Biochemist: What surface of the target does this nanobody cover?

Structural biologist: A stretch of helix and the loop next to it, with a little strand alongside. The target is a primosomal protein N C-terminal domain-containing protein from an Acidobacteriota bacterium. Every structure and binding effect we discuss is computed, with none measured at the bench.

Biochemist: The target sequence is: MHYPPSTALANVIAQHAKLEEAARVATEIGKFLERLDAPEQRIKVLGPTPAPLARIEGRYRIQFLLKSISRARLHEVLRRLADECDRQGIPPQSVMIDMDPVSIM

The starting nanobody, numbered sequentially rather than by an antibody scheme, is: QVQLVESGGGLVQAGGSLRLSCTASGRTSTPYLLAWFRQAPGKEREFLATVFWIGGSTYYMDSVKGRFTISRDKGKNTVYLQMDSLKPEDTAVYYCTAVYVDDGPKQYWGQGTQVTVSS

A model of the two together, with the target as the first chain:
């Protein structure tokens, strides 16, 4: 019996007050995930999509949902993603990571 | 340079419908997303809806959800906004915008099309 759910989830959100900048950040996240050859890393990537809670009064939000049967592998991918965002000079406030999200609304 | 050409605006009675079109040209690459905004007299430009080009996922602001439908035709490089149950409050200039990311992020805007909803 798997506890909690049999898969680990992470919601990775690119966000910015300007739509083109949110798209830029989302594109860099997408490029990174593509370079990882996500199937080989046993990570399934869904997205990019608008965030389900994308209220745009302050920020545009674009999300990716990452799924894996290996929580350790998912954490490693997310750590590498965070390192890559830092290396590229992407502000920390432009990338939000939510492990095992309870609600997308 | 990308050109976005909107069409389909006009005068319509409250409760009526219009379909706006926006065709993107000037680049061989495809947009990352397209969106519709509008600007009523004396108000700030307002985001309405977006569609992601590849996956086709959509998002709508609450003010238009259920009344407006965004869609795209990849073969024509065109995005549409079907506007139903129009209200006088929908009177505005409607703008198409496209975001491309293949050579750095760049957002392009159309010239706008007037929609006027009379009571």
């Amino acid at each position: 019996m798997h506890y909690p759910p049999s898969t680990a989830l992470a919601n990775v959100i690119a966000q910015h007050a300007k739509l083109e900048e949110a798209a830029r950040v989302a594109t860099e996240i997408g490029k990174f995930l593509e370079r990882l050859d996500a199937p080989e890393q046993r990570i399934k990537v869904l997205g990019p999509t608008p965030a389900p809670l994308a209220r745009i009064e302050g920020r545009y939000r674009i999300q990716f949902l990452l799924k894996s049967i290996s929580r350790a592998r998912l954490h490693e991918v997310l750590r590498r993603l965070a390192d890559e965002c830092d290396r590229q000079g992407i502000p920390p406030q432009s990338v939000m990571i939510d492990m095992d999200p309870v609600s997308i609304m | 340079q990308v050109q976005l050409v909107e069409s389909g605006g006009g005068l319509v009675q409250a409760g009526g419908s219009l379909r706006l079109s926006c065709t993107a040209s000037g680049r061989t690459s495809t947009p990352y997303l397209l969106a519709w905004f509008r600007q009523a007299p004396g108000k700030e430009r307002e985001f309405l809806a977006t569609v992601f080009w590849i996956g086709g996922s959509t998002y709508y602001m609450d003010s238009v959800k259920g009344r407006f439908t965004i869609s795209r035709d990849k073969g024509k490089n065109t995005v549409y906004l079907q506007m139903d149950s129009l209200k006088p409050e929908d009177t505005a200039v409607y703008y198409c915008t496209a975001v491309y990311v293949d050579d750095g992020p760049k957002q392009y805007w159309g010239q706008g099309t007037q929609v006027t909803v009379s009571s």

The first design combines L33G and V101L. The binder's L33, in CDR1, rests on target L19, and its V101, in CDR3, on A23 and T27 of the same helix. Before I order it, does the pair hurt binding?

Structural biologist: Yes, predicted binding suffers, and no reliable bound arrangement emerges. Glycine removes a hydrophobic contact and leucine may crowd the helix, but either could be responsible. We keep the starting design.

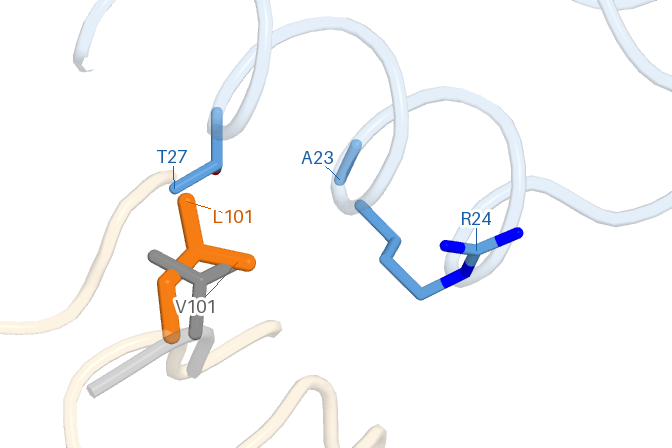
V101L overlaid on the earlier pose near A23, R24 and T27, with the old side chain gray, the new one orange and target residues blue. In every panel, a dashed line is a polar contact in that particular model; the text goes by what most predictions agree on, which may be fewer bonds.

Biochemist: Would you keep or drop V101T, at that same contact with A23 and T27?

Structural biologist: Keep it; predicted binding improves. Threonine holds both contacts and adds a hydrogen bond to target T27. It has nearly valine's shape, so it probably gains a polar partner without disturbing the fit. This is the best design so far, and we build on it.

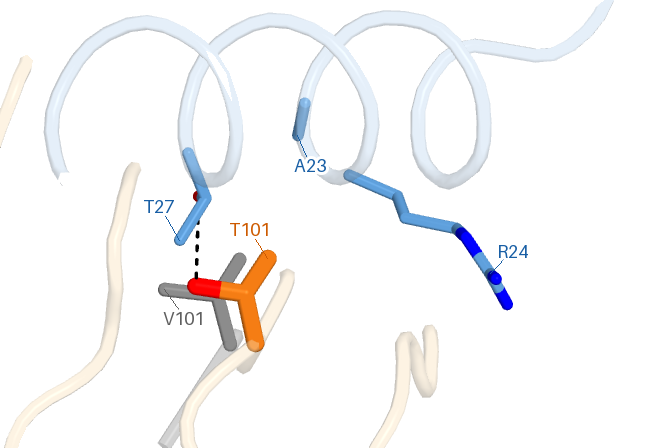
V101T beside target A23, R24 and T27.

Biochemist: Binder Y32 touches target A23, A26 and P48, while F52, in CDR2, lies against P48, T49, P50 and I62. Would you expect Y32N with F52Y to destabilise the complex?

Structural biologist: Yes, it is predicted to be much less stable, with no dependable pose. Both substitutions add polarity against a largely nonpolar patch, which may be costly, though I can't separate their effects.

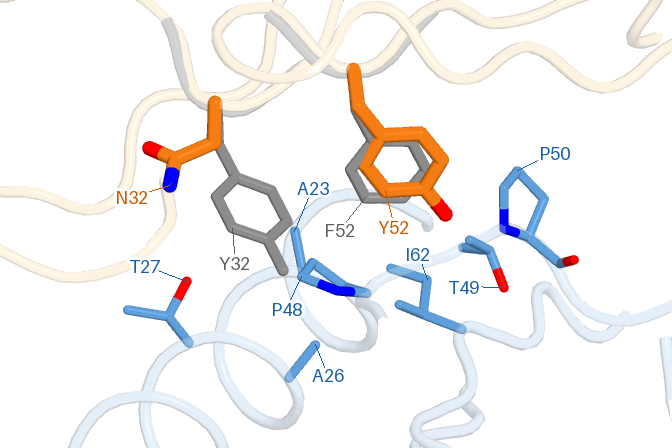
Y32N and F52Y overlaid on the earlier pose near target A23, A26, P48, P50 and I62.

Biochemist: Next is Y32F with P105G. Y32 has those same partners, and P105, in CDR3, sits against target E20 and R24. Does this hurt binding?

Structural biologist: Yes, badly, in the prediction, and the nanobody has no convincing placement. Phenylalanine loses only a hydroxyl, whereas glycine can loosen a loop that proline restrains. That makes P105G a suspect, but the pair doesn't prove it.

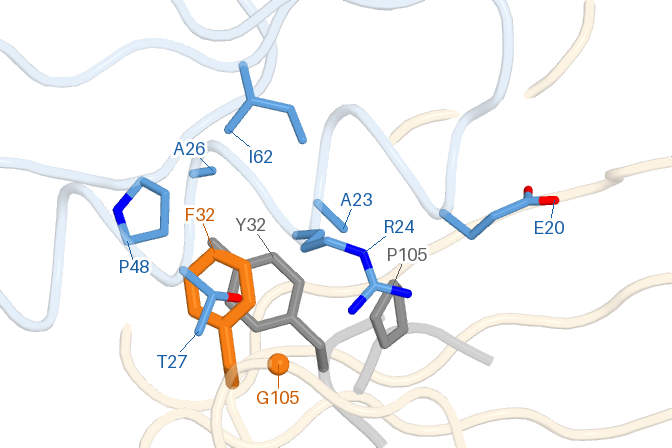
Y32F and P105G with target E20, A23, R24, A26 and P48.

Biochemist: Then take P105I alone, replacing the proline against E20 and R24. Keep or drop?

Structural biologist: Drop it; computed binding falls sharply and the pose is uncertain. Isoleucine still offers a hydrophobic surface, so I infer that proline's compact ring or backbone constraint matters.

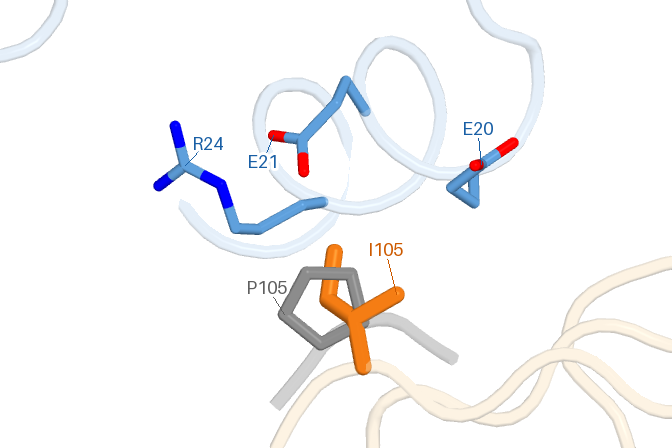
P105I near target E20, E21 and R24.

Biochemist: Would L33Q with S57T destabilise the complex? Binder L33 contacts target L19, and S57, in CDR2, contacts T49.

Structural biologist: Yes, the modelled complex is far weaker, with no trustworthy pose. Glutamine puts an amide against a leucine, and threonine adds a methyl beside the target loop. Either might interfere.

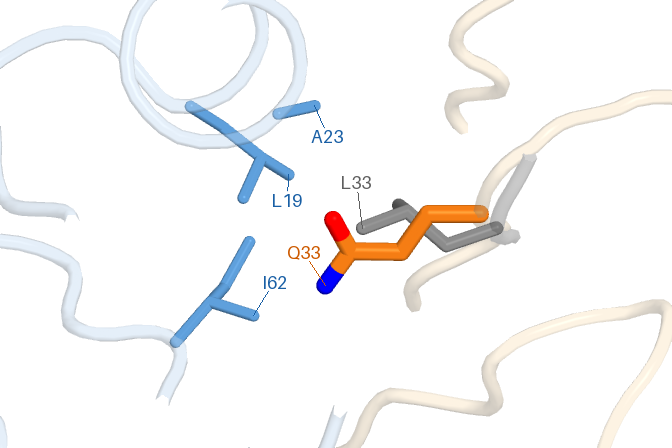
L33Q overlaid on the earlier pose near target L19, A23 and I62.

Biochemist: Before I order Y32K, does replacing the ring on A23, A26 and P48 hurt binding?

Structural biologist: Yes, predicted binding drops. The nanobody still docks, but the lysine touches only target T27, leaving all three former partners. A flexible, charged chain seems a poor substitute for a ring on that nonpolar surface.

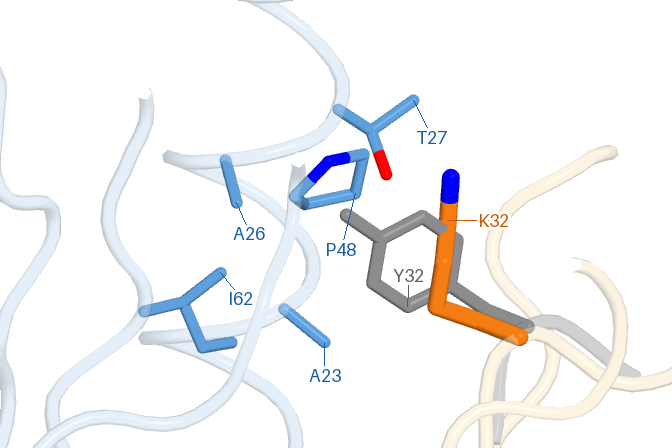
Y32K with target A23, A26, T27 and P48.

Biochemist: What about F52V with P105E? Binder F52 covers P48 through P50 and I62, and P105 meets E20 and R24. Keep or drop?

Structural biologist: Drop it; binding is predicted to be much poorer, and no clear pose appears. Valine gives up considerable surface and glutamate removes the proline's constraint, so there are two possible causes.

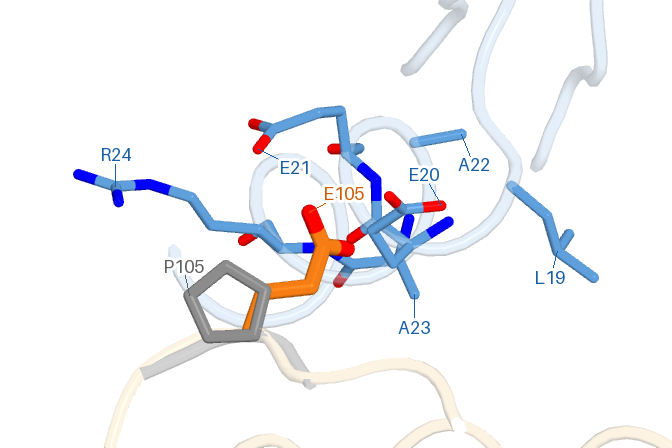
P105E overlaid on the earlier pose beside target E20, E21, A23 and R24.

Biochemist: Would you expect Y32P, at the contact with A23, A26 and P48, to destabilise the complex?

Structural biologist: Yes, severely, by the prediction, which settles on no reliable pose. Proline lacks the reach of an aromatic side chain and may also distort CDR1.

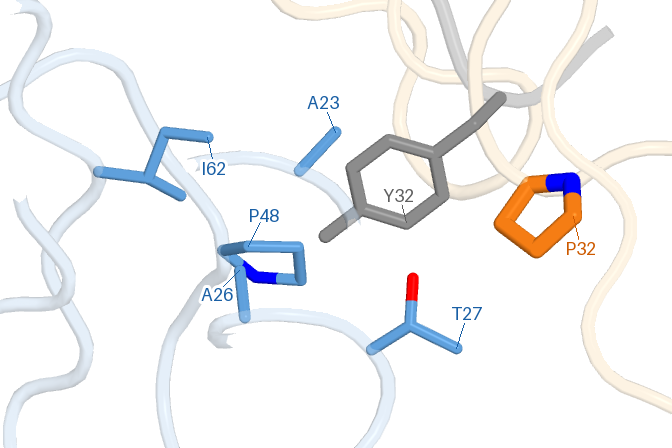
Y32P near target A23, A26 and P48.

Biochemist: Now P105E by itself, facing target E20 and R24. Does it hurt binding?

Structural biologist: Yes, the predicted loss is large, again without a credible pose. Glutamate could in principle pair with R24, but E20 and E21 are nearby, and the proline ring is gone. Since this substitution is so damaging alone, the earlier pair tells us little about F52V.

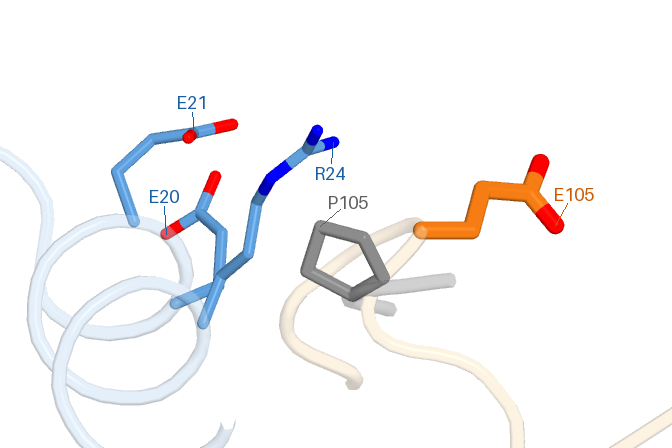
P105E overlaid on the earlier pose near target E20, E21 and R24.

Biochemist: Keep or drop Y32F with L33K? These CDR1 neighbours touch A23, A26 and P48, and L19, respectively.

Structural biologist: Drop it; modelled binding is far worse and the placement is unresolved. A charge against target L19 is a plausible cause. Every design that replaces L33 has lost ground, though always with a second substitution present.

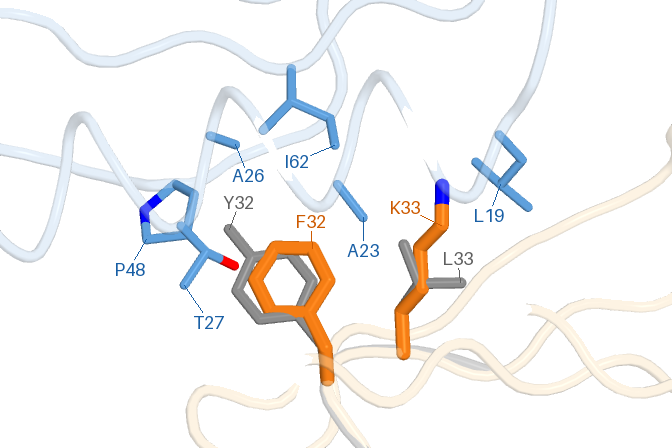
Y32F and L33K overlaid on the earlier pose near target L19, A23, A26 and P48.

Biochemist: Binder Y59, in CDR2, lies on target P50 and P52. Would Y59L destabilise the complex?

Structural biologist: No, the complex is predicted to be stabilised. Leucine keeps both prolines and also reaches A51 between them. A branched aliphatic side chain may follow this nonpolar loop more closely than a flat ring. With V101T and Y59L, this is now the best design so far.

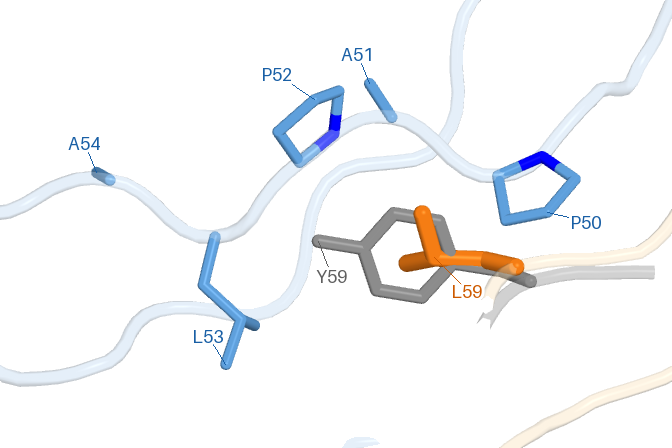
Y59L beside target P50, A51 and P52.

Biochemist: On that background, does P105H, at the contact with E20 and R24, hurt binding?

Structural biologist: Yes, computed binding suffers heavily, and no pose is well supported. Histidine has a ring, but one that doesn't tie back to the backbone, so it probably can't hold CDR3 as proline does.

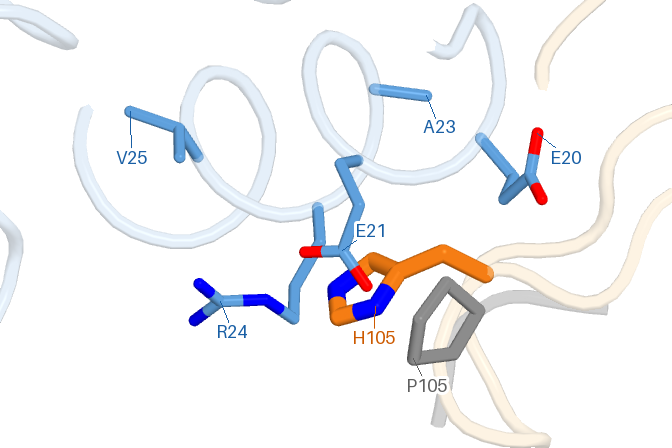
P105H overlaid on the earlier pose near target E20, E21 and R24.

Biochemist: Binder T58 only grazes target P50, and Q107, in CDR3, rests on E20. Would you keep or drop T58S with Q107K?

Structural biologist: Either way; predicted binding hardly shifts. Serine still just brushes P50, while lysine stays against E20 and forms a salt bridge with it. Exposed charge pairs often gain little because both partners give up water, which may apply here. Neither substitution is carried forward.

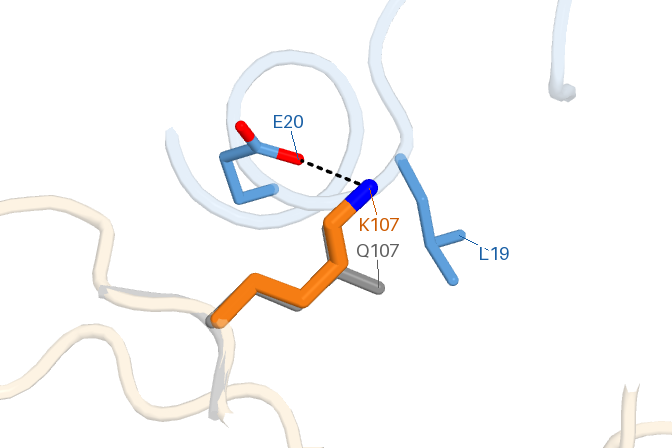
Q107K beside target L19 and E20.

Biochemist: In the best design so far, Y32 touches just A23 and A26, while F52 still covers P48, T49, P50 and I62. Would Y32F with F52W destabilise the complex?

Structural biologist: Yes, it is expected to be much less stable, and its pose is in doubt. Tryptophan may be too bulky where these two binder residues approach the target, though it isn't tested alone.

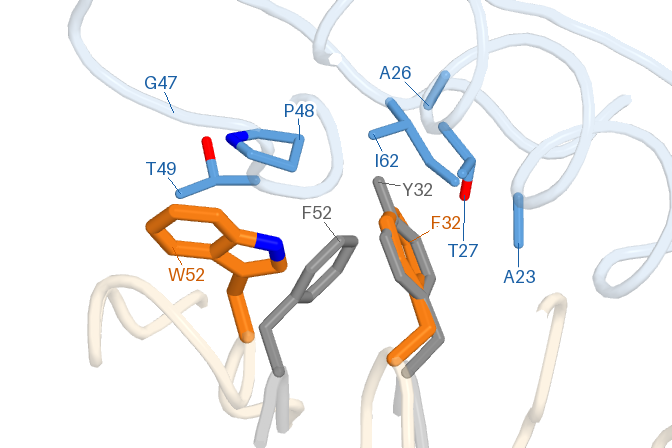
Y32F and F52W with target A23, A26, P48, T49 and I62.

Biochemist: Before I order P105K, does a lysine at the E20 and R24 contact hurt binding?

Structural biologist: Yes, predicted binding drops steeply, with no dependable placement. Both charges, histidine and isoleucine all fare poorly here, which points to the loss of proline itself as the likely cause.

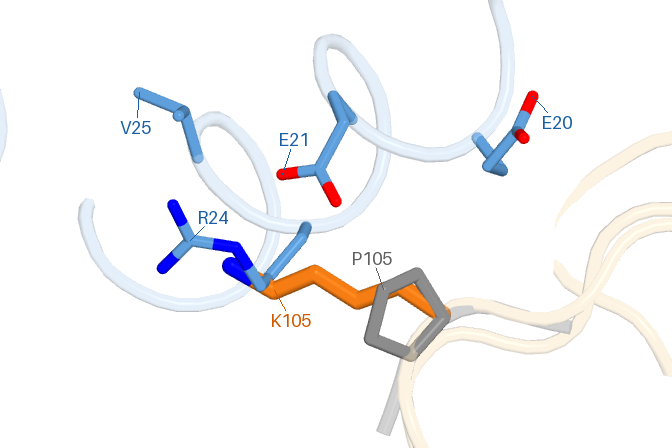
P105K overlaid on the earlier pose near target E20, E21 and R24.

Biochemist: Keep or drop Y32F with F52I? Again, Y32 is on A23 and A26, and F52 on P48, T49, P50 and I62.

Structural biologist: Keep it; predicted binding improves. F32 retains A23 and A26 and picks up P48 and I62, while I52 touches only P50. Binder S57 also gains a hydrogen bond to the backbone of target P48. The smaller residue at 52 may let the ring at 32 settle into the space it vacates. That would fit Y32F not helping in designs with a large ring at 52, although their other substitutions could explain those losses. The credit belongs to the pair, and both are carried forward.

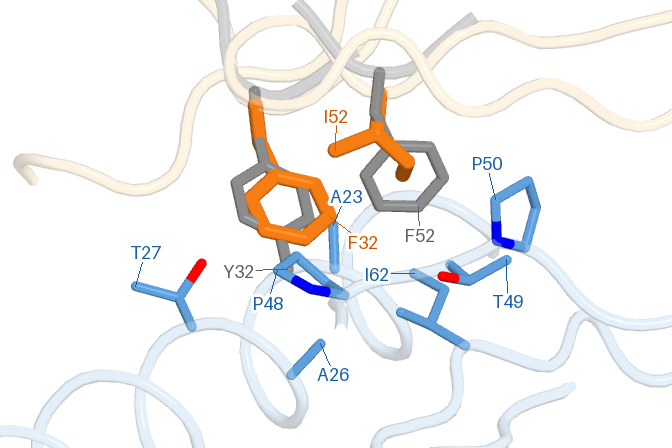
Y32F and F52I with target A23, A26, P48, P50 and I62.

Biochemist: Which design comes out best overall?

Structural biologist: That one, carrying Y32F, F52I, Y59L and V101T. It is predicted to bind far better than the start, with a confidently modelled interface. Its sequence is: QVQLVESGGGLVQAGGSLRLSCTASGRTSTPFLLAWFRQAPGKEREFLATVIWIGGSTLYMDSVKGRFTISRDKGKNTVYLQMDSLKPEDTAVYYCTAVYTDDGPKQYWGQGTQVTVSS

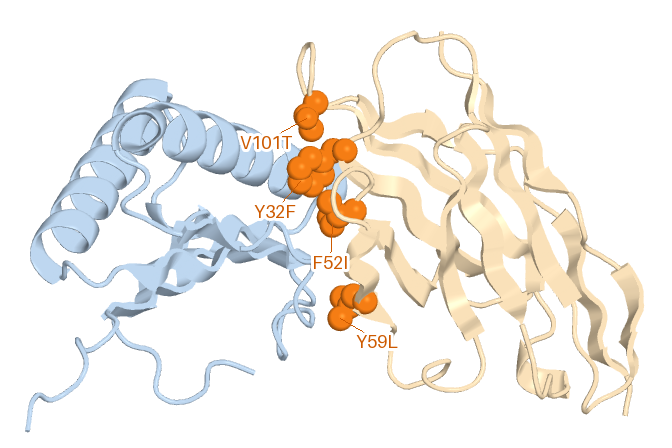
The whole final complex, with the target pale blue, the binder pale orange and side chains that differ from the start as orange spheres.

Biochemist: So what does this target want from a binder?

Structural biologist: The predictions favor well-fitted nonpolar side chains with a few hydrogen bonds. Binder position 32 suits an aromatic ring across target A23, A26, P48 and I62, best as phenylalanine paired with isoleucine at 52. Along the target loop, they favor leucine at 59 over P50 to P52, with S57 bonding to the P48 backbone. On the helix, they favor threonine at 101 for T27 and proline at 105 against E20 and R24.

Binder L33 and V99 cover target L19, and framework F37 and F47 meet Y60, so I would leave them hydrophobic, though only L33 is varied here, and never alone. Avoid replacing P105 or putting lysine or proline at 32. Be wary, on weaker evidence, of polar residues at 33 and extra bulk at 52 or 101, and don't count on a salt bridge to target E20 to improve predicted binding.